# Mutating an antibody against an AIG2-like protein

Our target is a gamma-glutamylcyclotransferase AIG2-like domain-containing protein.

Here is its sequence: MSFYFAYGVSLNRKLMAERCAGCKPTVSATLANYQLVFTGWSRVFHGATASLKPFRGAHVKGGVYEVPDAALKKLDVAEGFPAQCIKQNVTVNTETGESLACFTYAPAHQSAEGKPAAEYLALLQQGYREWGLV

And here is our starting antibody Fv, numbered sequentially along each chain: VH: QVELVQSGAEVKKPGESLKISCKGSGYISTFFIMGWVRQAPGKGLEWMGEIIPYFGDVEYSPSFQGQVTISADKSISTAYLQWSSLKASDTAMYYCARLMSDSDPLYYWGQGTLVTVSS VL: DIALTQPASVSGSPGQSITISCTGTSSNTGGKDNVSWYQQHPGKAPKLMIYEDSERASGVSNRFSGSKSGNTASLTISGLQAEDEADYYCSSYDRKLVIDVFGGGTKLTVL

The two are predicted to dock like this:
Amino acid sequence: MSFYFAYGVSLNRKLMAERCAGCKPTVSATLANYQLVFTGWSRVFHGATASLKPFRGAHVKGGVYEVPDAALKKLDVAEGFPAQCIKQNVTVNTETGESLACFTYAPAHQSAEGKPAAEYLALLQQGYREWGLV
Amino acid sequence: QVELVQSGAEVKKPGESLKISCKGSGYISTFFIMGWVRQAPGKGLEWMGEIIPYFGDVEYSPSFQGQVTISADKSISTAYLQWSSLKASDTAMYYCARLMSDSDPLYYWGQGTLVTVSS
Amino acid sequence: DIALTQPASVSGSPGQSITISCTGTSSNTGGKDNVSWYQQHPGKAPKLMIYEDSERASGVSNRFSGSKSGNTASLTISGLQAEDEADYYCSSYDRKLVIDVFGGGTKLTVL
Repeated sequence: MSFYFAYGVSLNRKLMAERCAGCKPTVSATLANYQLVFTGWSRVFHGATASLKPFRGAHVKGGVYEVPDAALKKLDVAEGFPAQCIKQNVTVNTETGESLACFTYAPAHQSAEGKPAAEYLALLQQGYREWGLV
Repeated sequence: QVELVQSGAEVKKPGESLKISCKGSGYISTFFIMGWVRQAPGKGLEWMGEIIPYFGDVEYSPSFQGQVTISADKSISTAYLQWSSLKASDTAMYYCARLMSDSDPLYYWGQGTLVTVSS
Repeated sequence: DIALTQPASVSGSPGQSITISCTGTSSNTGGKDNVSWYQQHPGKAPKLMIYEDSERASGVSNRFSGSKSGNTASLTISGLQAEDEADYYCSSYDRKLVIDVFGGGTKLTVL
């Protein structure tokens, strides 16, 4: 059993259920000392997409999923790991005030910051509402 | 490792319709992109267009806009390339290819489908 | 129209180095977009050799190297071998037009 911190499109629970049968949403959380930025160019979303930038004093909002060990490989592939991203260990602060060790995905190469497309932002915003992050 | 398996070679006459397929096997990323590339006999590679099956979004090369239809069925990880009325000039090898990058043309290729159109 | 220009052919002797050029225009976003290189043997599907201008694909010999300067990308093959005889294509993505572009291809002959 592992904990996955989502901060991008995997915040959308319907999409996540398609990526990871058996993964369960648990609690919203924040990742301290990172800033949410939009980087690169996605041919899927026609613009920059969410990435993590180390930044003292900033926070990134997200949601935590419980991931069964049997589901890890399918989730990795759905996220494009290892070809398109890296996995990294992070510690998040839950809405209940606890520290929780998680893994998350981040771009393999830090590209230049850019503008996300409106449809990508709408998808992210829908995920934020589902987790009460607004 | 993902494999791409294309439908078999086709011999057709001008004016006939055709739909060829490309199926991905194994675990596939949620937003995978499937492209189609033409290679006429003795000629180079030509990008025809691409589809994101999860959304059904299609982009066409200007040279192929209106000439072919690209479609997909995400439930079976399959993309299609289709003509309503074949021409002799459609004789070519047709490759599908899966994009492995967010932006760059980083493809893994299917084996190709030879389409021959002759009277 | 977007174009990547390659020489039609190049040749070299076994053991030597050769370079294949791929020149874009400023309308290809000034050649700033990443370039990929593909090898194609007769009757076979293309095989990715180089991506992101200079990164070798998995399983590709270190005899293959890529570079880019300005609007020109280069594929260099050192220690030339008979099996390197193939067609080579460069490719780049045009973000403004939302299309991929392939070069016209270069036939490499090993003499």

Every structure and binding change we discuss is computed by a model, and none is measured.

## 1. Heavy-chain D102Y

We begin in CDR-H3, where heavy-chain D102 rests against the target's S42, and we replace this small acid with tyrosine. Following D102Y, the antibody is predicted to bind far more weakly.

The model cannot place this mutant reliably, so we have no new contacts to read. Perhaps the site has too little room for a ring. The starting design remains the current lead.

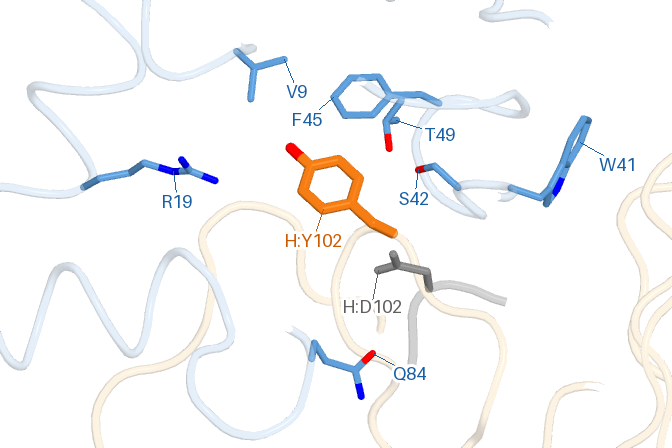
Heavy-chain D102Y is shown near target W41, S42, F45 and Q84, with the old side chain gray, the new one orange and target residues blue. In every panel, a dashed line is a polar contact in that particular model; the text counts only contacts that most of the models share.

## 2. Light-chain E52D

Light-chain E52, in CDR-L2, has no lasting contact with the target, and we shorten it by a carbon. The E52D mutant seems, in the model, to bind about as strongly as the current lead.

The aspartate only grazes target H109, so side-chain length probably matters little here. We keep the glutamate.

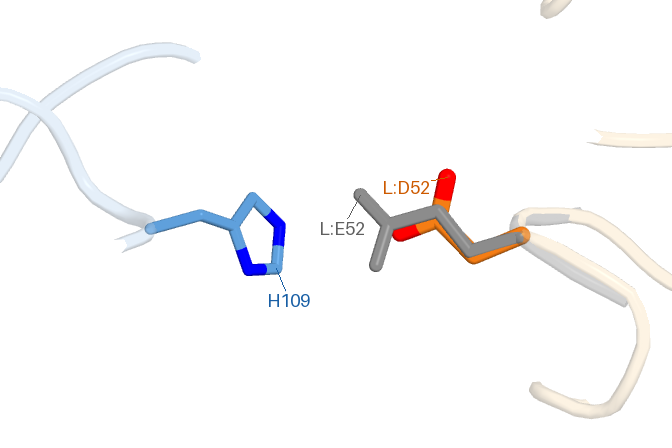
Light-chain E52D appears beside target H109.

## 3. Heavy-chain Y54G

In CDR-H2, heavy-chain Y54 hydrogen-bonds to E18 on a target helix. Glycine removes the side chain altogether. Our prediction for Y54G is a large regression from the current lead.

No dependable bound arrangement emerges. Presumably we lose both the hydrogen bond and the ring's surface, and glycine may also loosen the loop. The tyrosine stays.

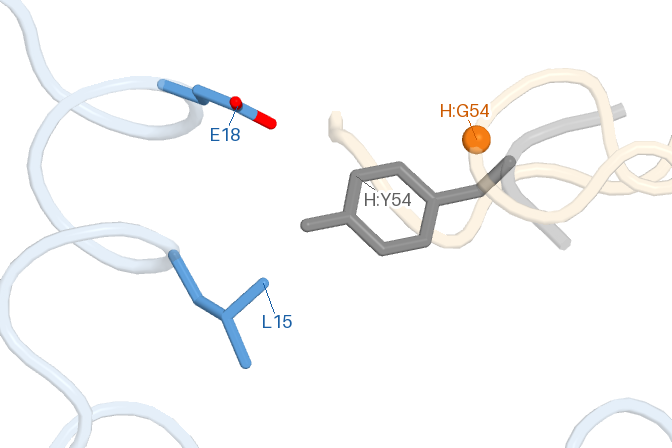
Here we see heavy-chain Y54G with target L15 and E18.

## 4. Heavy-chain D57R

Further along CDR-H2, heavy-chain D57 has no regular partner on the target. What happens if we reverse its charge? Relative to the current lead, D57R is predicted to bind better.

The arginine hydrogen-bonds to target H46 and to the backbone of target V44. Meanwhile, heavy-chain S101 and D102 settle against target Q84 and V44, respectively. The likely explanation is reach: arginine carries hydrogen-bond donors to a loop that the short aspartate did not engage. This mutant becomes the current lead.

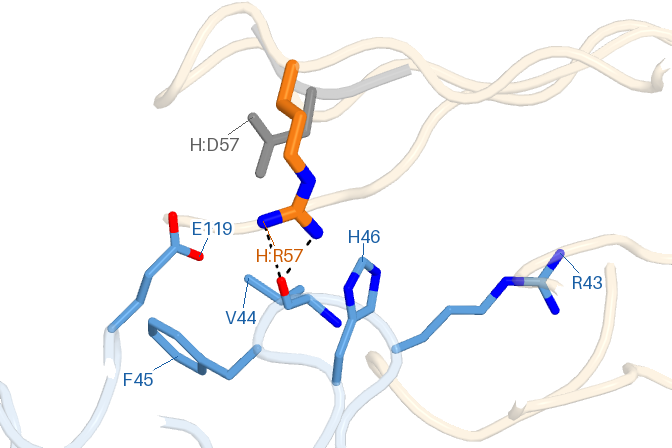
Heavy-chain D57R is drawn with target R43, V44, F45, H46 and E119.

## 5. Light-chain D100P

Light-chain D100, in CDR-L3, forms a salt bridge with target R43, and we put proline in its place. Once D100P is introduced, the antibody becomes a weaker binder in the model.

Proline hardly reaches R43. Heavy-chain Y107 and S101 gain hydrogen bonds to target R43 and Q84, but heavy-chain T30 and R57 lose theirs to target A78 and H46. It appears that a neutral hydrogen bond is a poor replacement for a charged partner to R43. We keep D100.

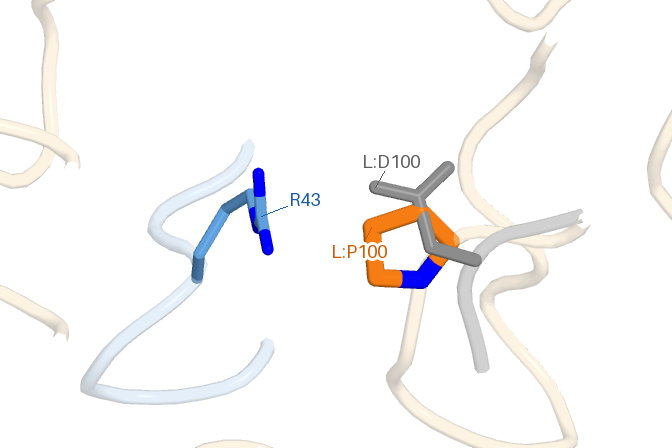
Light-chain D100P is shown next to target R43.

## 6. Light-chain V98F

Staying in CDR-L3, we take light-chain V98, which lies against target H46, and enlarge it to phenylalanine. By our predictions, V98F is likely an improvement.

The ring touches target W41 as well as H46. Heavy-chain R57 now also leans on H46, although heavy-chain F55 leaves target V44. A broad aromatic face plausibly spans the target's tryptophan and histidine better than valine can. The current lead now carries heavy-chain D57R + light-chain V98F.

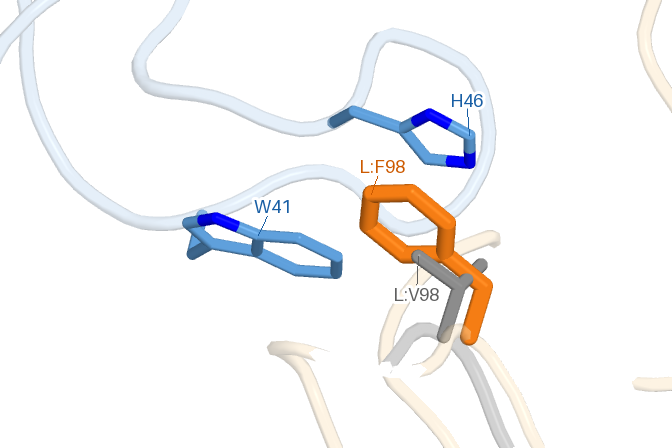
Light-chain V98F appears with target W41 and H46.

## 7. Heavy-chain D102W

In the current lead, heavy-chain D102 hydrogen-bonds to target S42, sits against S42 and V44, and pairs backbone to backbone with R43. Now we try tryptophan. Following D102W, the antibody is expected to bind more weakly.

The indole touches target S42 and Q84, but those hydrogen bonds are gone, and heavy-chain Y54 loses its packing against target E18. Taken with the tyrosine mutant, this suggests that a compact polar residue fits this loop better than a large ring. We keep D102.

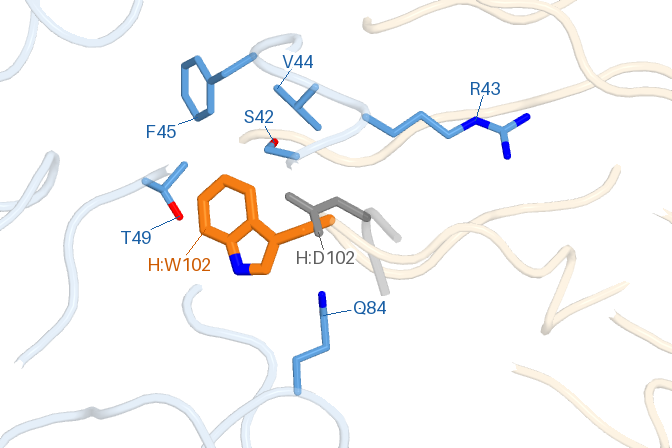
Heavy-chain D102W is drawn among target S42, R43, V44 and Q84.

## 8. Heavy-chain I33V

Heavy-chain I33, in CDR-H1, nestles against target R43 and V44. Valine trims away a single carbon. The I33V mutant seems to bind less strongly than the current lead in the model.

Valine loses R43 and only brushes V44. Heavy-chain R57 also loses its packing against target H46, while heavy-chain F55 picks up target L123. That extra carbon probably fills space against the target loop, and we retain isoleucine.

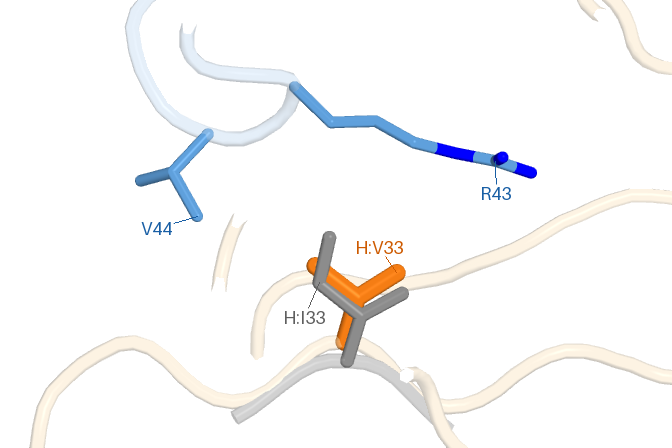
Here is heavy-chain I33V with target R43 and V44.

## 9. Heavy-chain D104T

Back in CDR-H3, heavy-chain D104 makes glancing contact with target R43, and threonine removes its charge. Our prediction for D104T is essentially no change from the current lead.

Threonine finds no stable contact, and heavy-chain D102 rearranges its hydrogen bonds to the backbone of target R43 and V44. So an acid that is merely near an arginine may contribute little. We leave D104 in place.

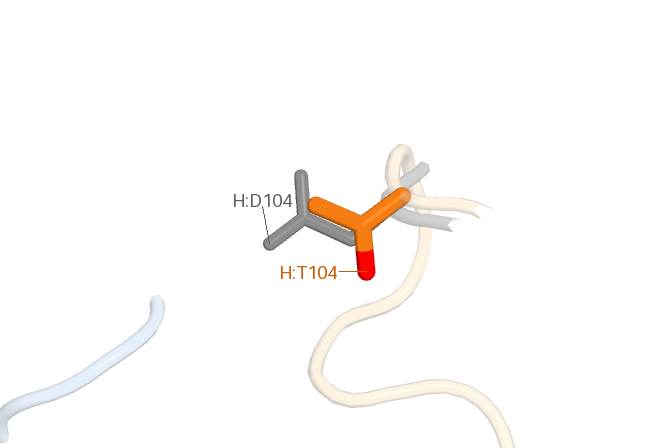
Heavy-chain D104T is shown with no target residue close enough to draw.

## 10. Heavy-chain F31L

Heavy-chain F31, in CDR-H1, contacts the target's helical V9 and L15 and its loop residues V44 and F45. Leucine is also hydrophobic, but branched. Relative to the current lead, F31L is predicted to bind far worse.

Leucine keeps the other partners but misses V9. Some contacts form elsewhere, yet heavy-chain Y27, T30 and S101 lose their packing against target K73, R19 and Q84, respectively. We can infer that the full ring fills this hydrophobic patch and helps seat the surrounding interface. F31 stays.

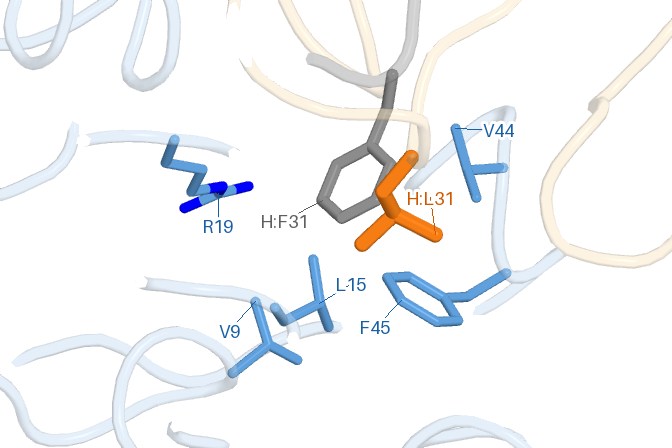
Heavy-chain F31L appears among target V9, L15, R19, V44 and F45.

## 11. Light-chain E55R

Light-chain E55, in CDR-L2, does not consistently touch the target, and we reverse its charge. Once E55R is introduced, the modelled binding is neither appreciably tighter nor weaker.

Arginine just skims target H109, and heavy-chain S101 slips off target Q84. As with light-chain position 52, we are probably too near the interface's edge to matter. We keep E55.

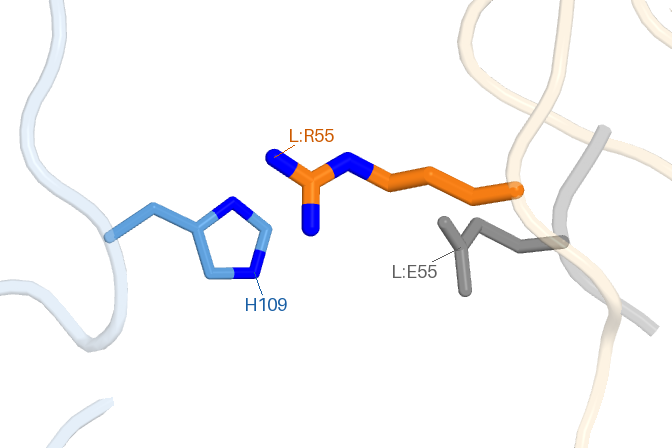
Light-chain E55R is drawn beside target H109.

## 12. Heavy-chain Y54K

We return to heavy-chain Y54, which now lies against target L15 and E18 while hydrogen-bonding to E18. This time we substitute lysine. The model says Y54K is likely a setback.

Lysine does form a salt bridge with E18, and heavy-chain F55 and M100 gain contacts with target V44 and Q84. But the ring's packing is lost. Together with the glycine result, this suggests that covering the helix matters more than matching its charge. We keep Y54.

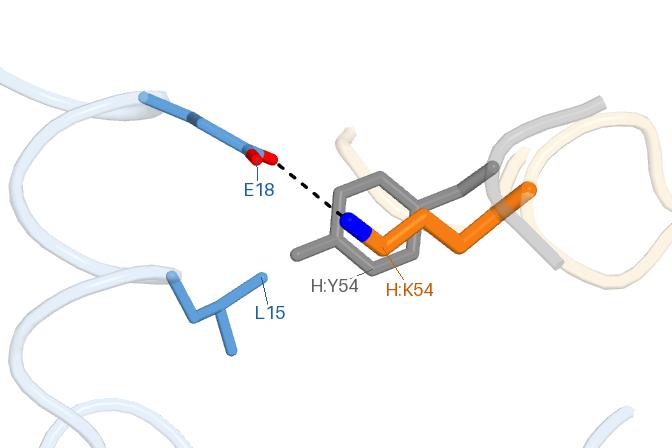
Here we see heavy-chain Y54K with target L15 and E18.

## 13. Light-chain F98Y

Light-chain F98 rests on target W41 and H46, and tyrosine adds a hydroxyl to its ring. Following F98Y, the antibody is predicted to bind about as strongly as before.

Tyrosine keeps the same partners, though heavy-chain Y54 loses its packing against target E18. The ring appears to be what counts, with the hydroxyl adding little. We continue with phenylalanine.

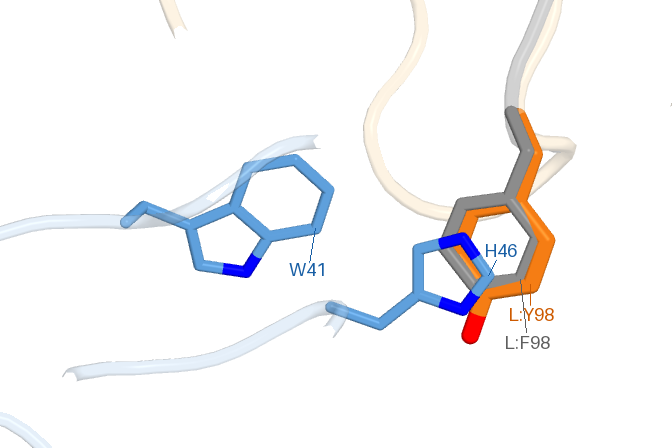
Light-chain F98Y is shown with target W41 and H46.

## 14. Light-chain R95K

Nearby in CDR-L3, light-chain R95 lies against target W41, and we exchange it for lysine. The R95K mutant seems, by computation, to bind about as strongly as the current lead.

Lysine also lies against W41, and the backbone of heavy-chain M100 gains a hydrogen bond to target Q84. Either long, positive side chain can apparently cover the indole. We keep R95.

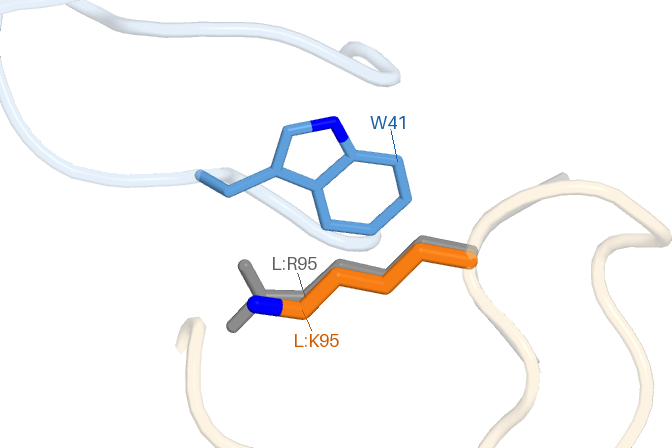
Light-chain R95K appears next to target W41.

## 15. Heavy-chain T30D

Heavy-chain T30, in CDR-H1, touches and hydrogen-bonds to target R19, while its backbone bonds to that of target A78. We change it to aspartate. Our prediction for T30D is a regression from the current lead.

Aspartate stays against R19 and makes a salt bridge, but the A78 bond disappears. Heavy-chain R57 and D102 also lose bonds to the backbone of target R43, although heavy-chain D104 gains a bond to that residue. The new charge pair may come at the expense of backbone fit. T30 stays.

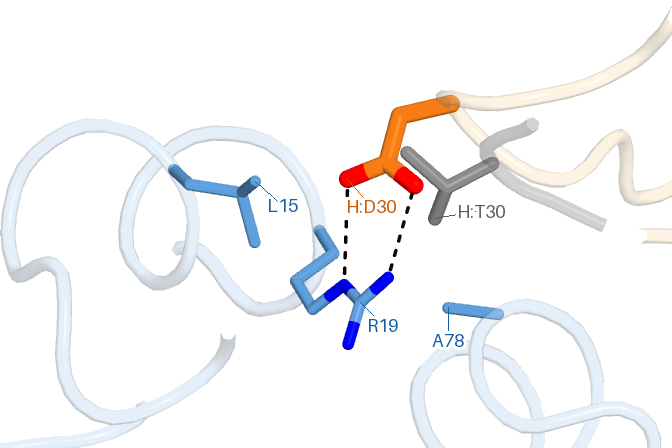
Heavy-chain T30D is drawn with target L15, R19 and A78.

## 16. Heavy-chain F55D

In CDR-H2, heavy-chain F55 meets the ring of target F45, and we substitute aspartate. By our predictions, F55D is likely a major setback.

Aspartate holds no contact, and the antibody shifts on the target. Heavy-chain Y54 moves onto target V44 and F45, and light-chain E52 bonds to target H109. Meanwhile, heavy-chain I33 and I52 lose V44, and heavy-chain T30 loses its packing against target R19. A charge probably suits this hydrophobic surface poorly, so we keep F55.

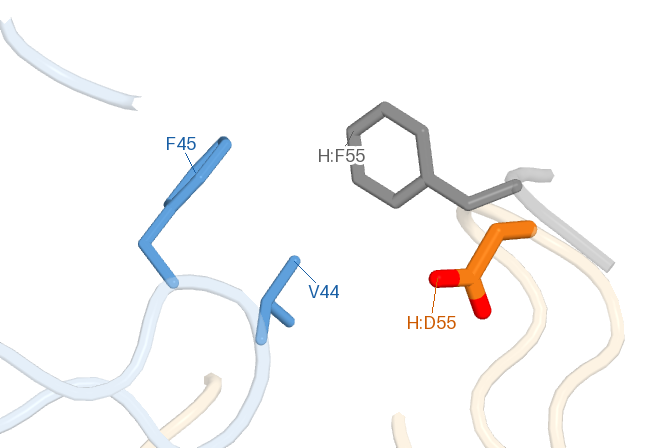
Here is heavy-chain F55D with target V44 and F45.

## What this target wants

Our best design is heavy-chain D57R + light-chain V98F. It is predicted to bind far better than the starting antibody, with moderate confidence in the modelled interface.

Here is its sequence: VH: QVELVQSGAEVKKPGESLKISCKGSGYISTFFIMGWVRQAPGKGLEWMGEIIPYFGRVEYSPSFQGQVTISADKSISTAYLQWSSLKASDTAMYYCARLMSDSDPLYYWGQGTLVTVSS VL: DIALTQPASVSGSPGQSITISCTGTSSNTGGKDNVSWYQQHPGKAPKLMIYEDSERASGVSNRFSGSKSGNTASLTISGLQAEDEADYYCSSYDRKLFIDVFGGGTKLTVL

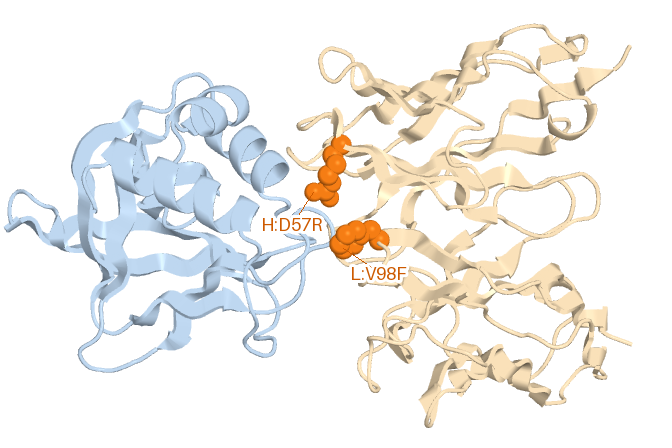
The whole final complex shows the target in pale blue and the antibody in pale orange, with the side chains changed from the start as orange spheres.

So what should we take away? The predictions favor a binder that grips the target loop from W41 to H46 while covering the neighboring helical surface. For the hydrophobic patch of target V9, L15, V44 and F45, they favor the rings of heavy-chain F31, Y54 and F55, along with the full length of heavy-chain I33. For target R43, they favor an acidic partner at light-chain D100. Heavy-chain E50 also makes a salt bridge there, though we have not tested it.

Along that target loop, the model prefers a long hydrogen-bond donor at heavy-chain 57, a compact aspartate at heavy-chain 102, and phenylalanine or tyrosine at light-chain 98. Beside target R19 and A78, it prefers threonine at heavy-chain 30. It tolerates the mutations we tried at heavy-chain 104 and light-chain 52, 55 and 95.

Finally, the predictions argue against shrinking the hydrophobic contacts, crowding heavy-chain 102 with a large ring, or trading established packing and backbone hydrogen bonds for a new salt bridge.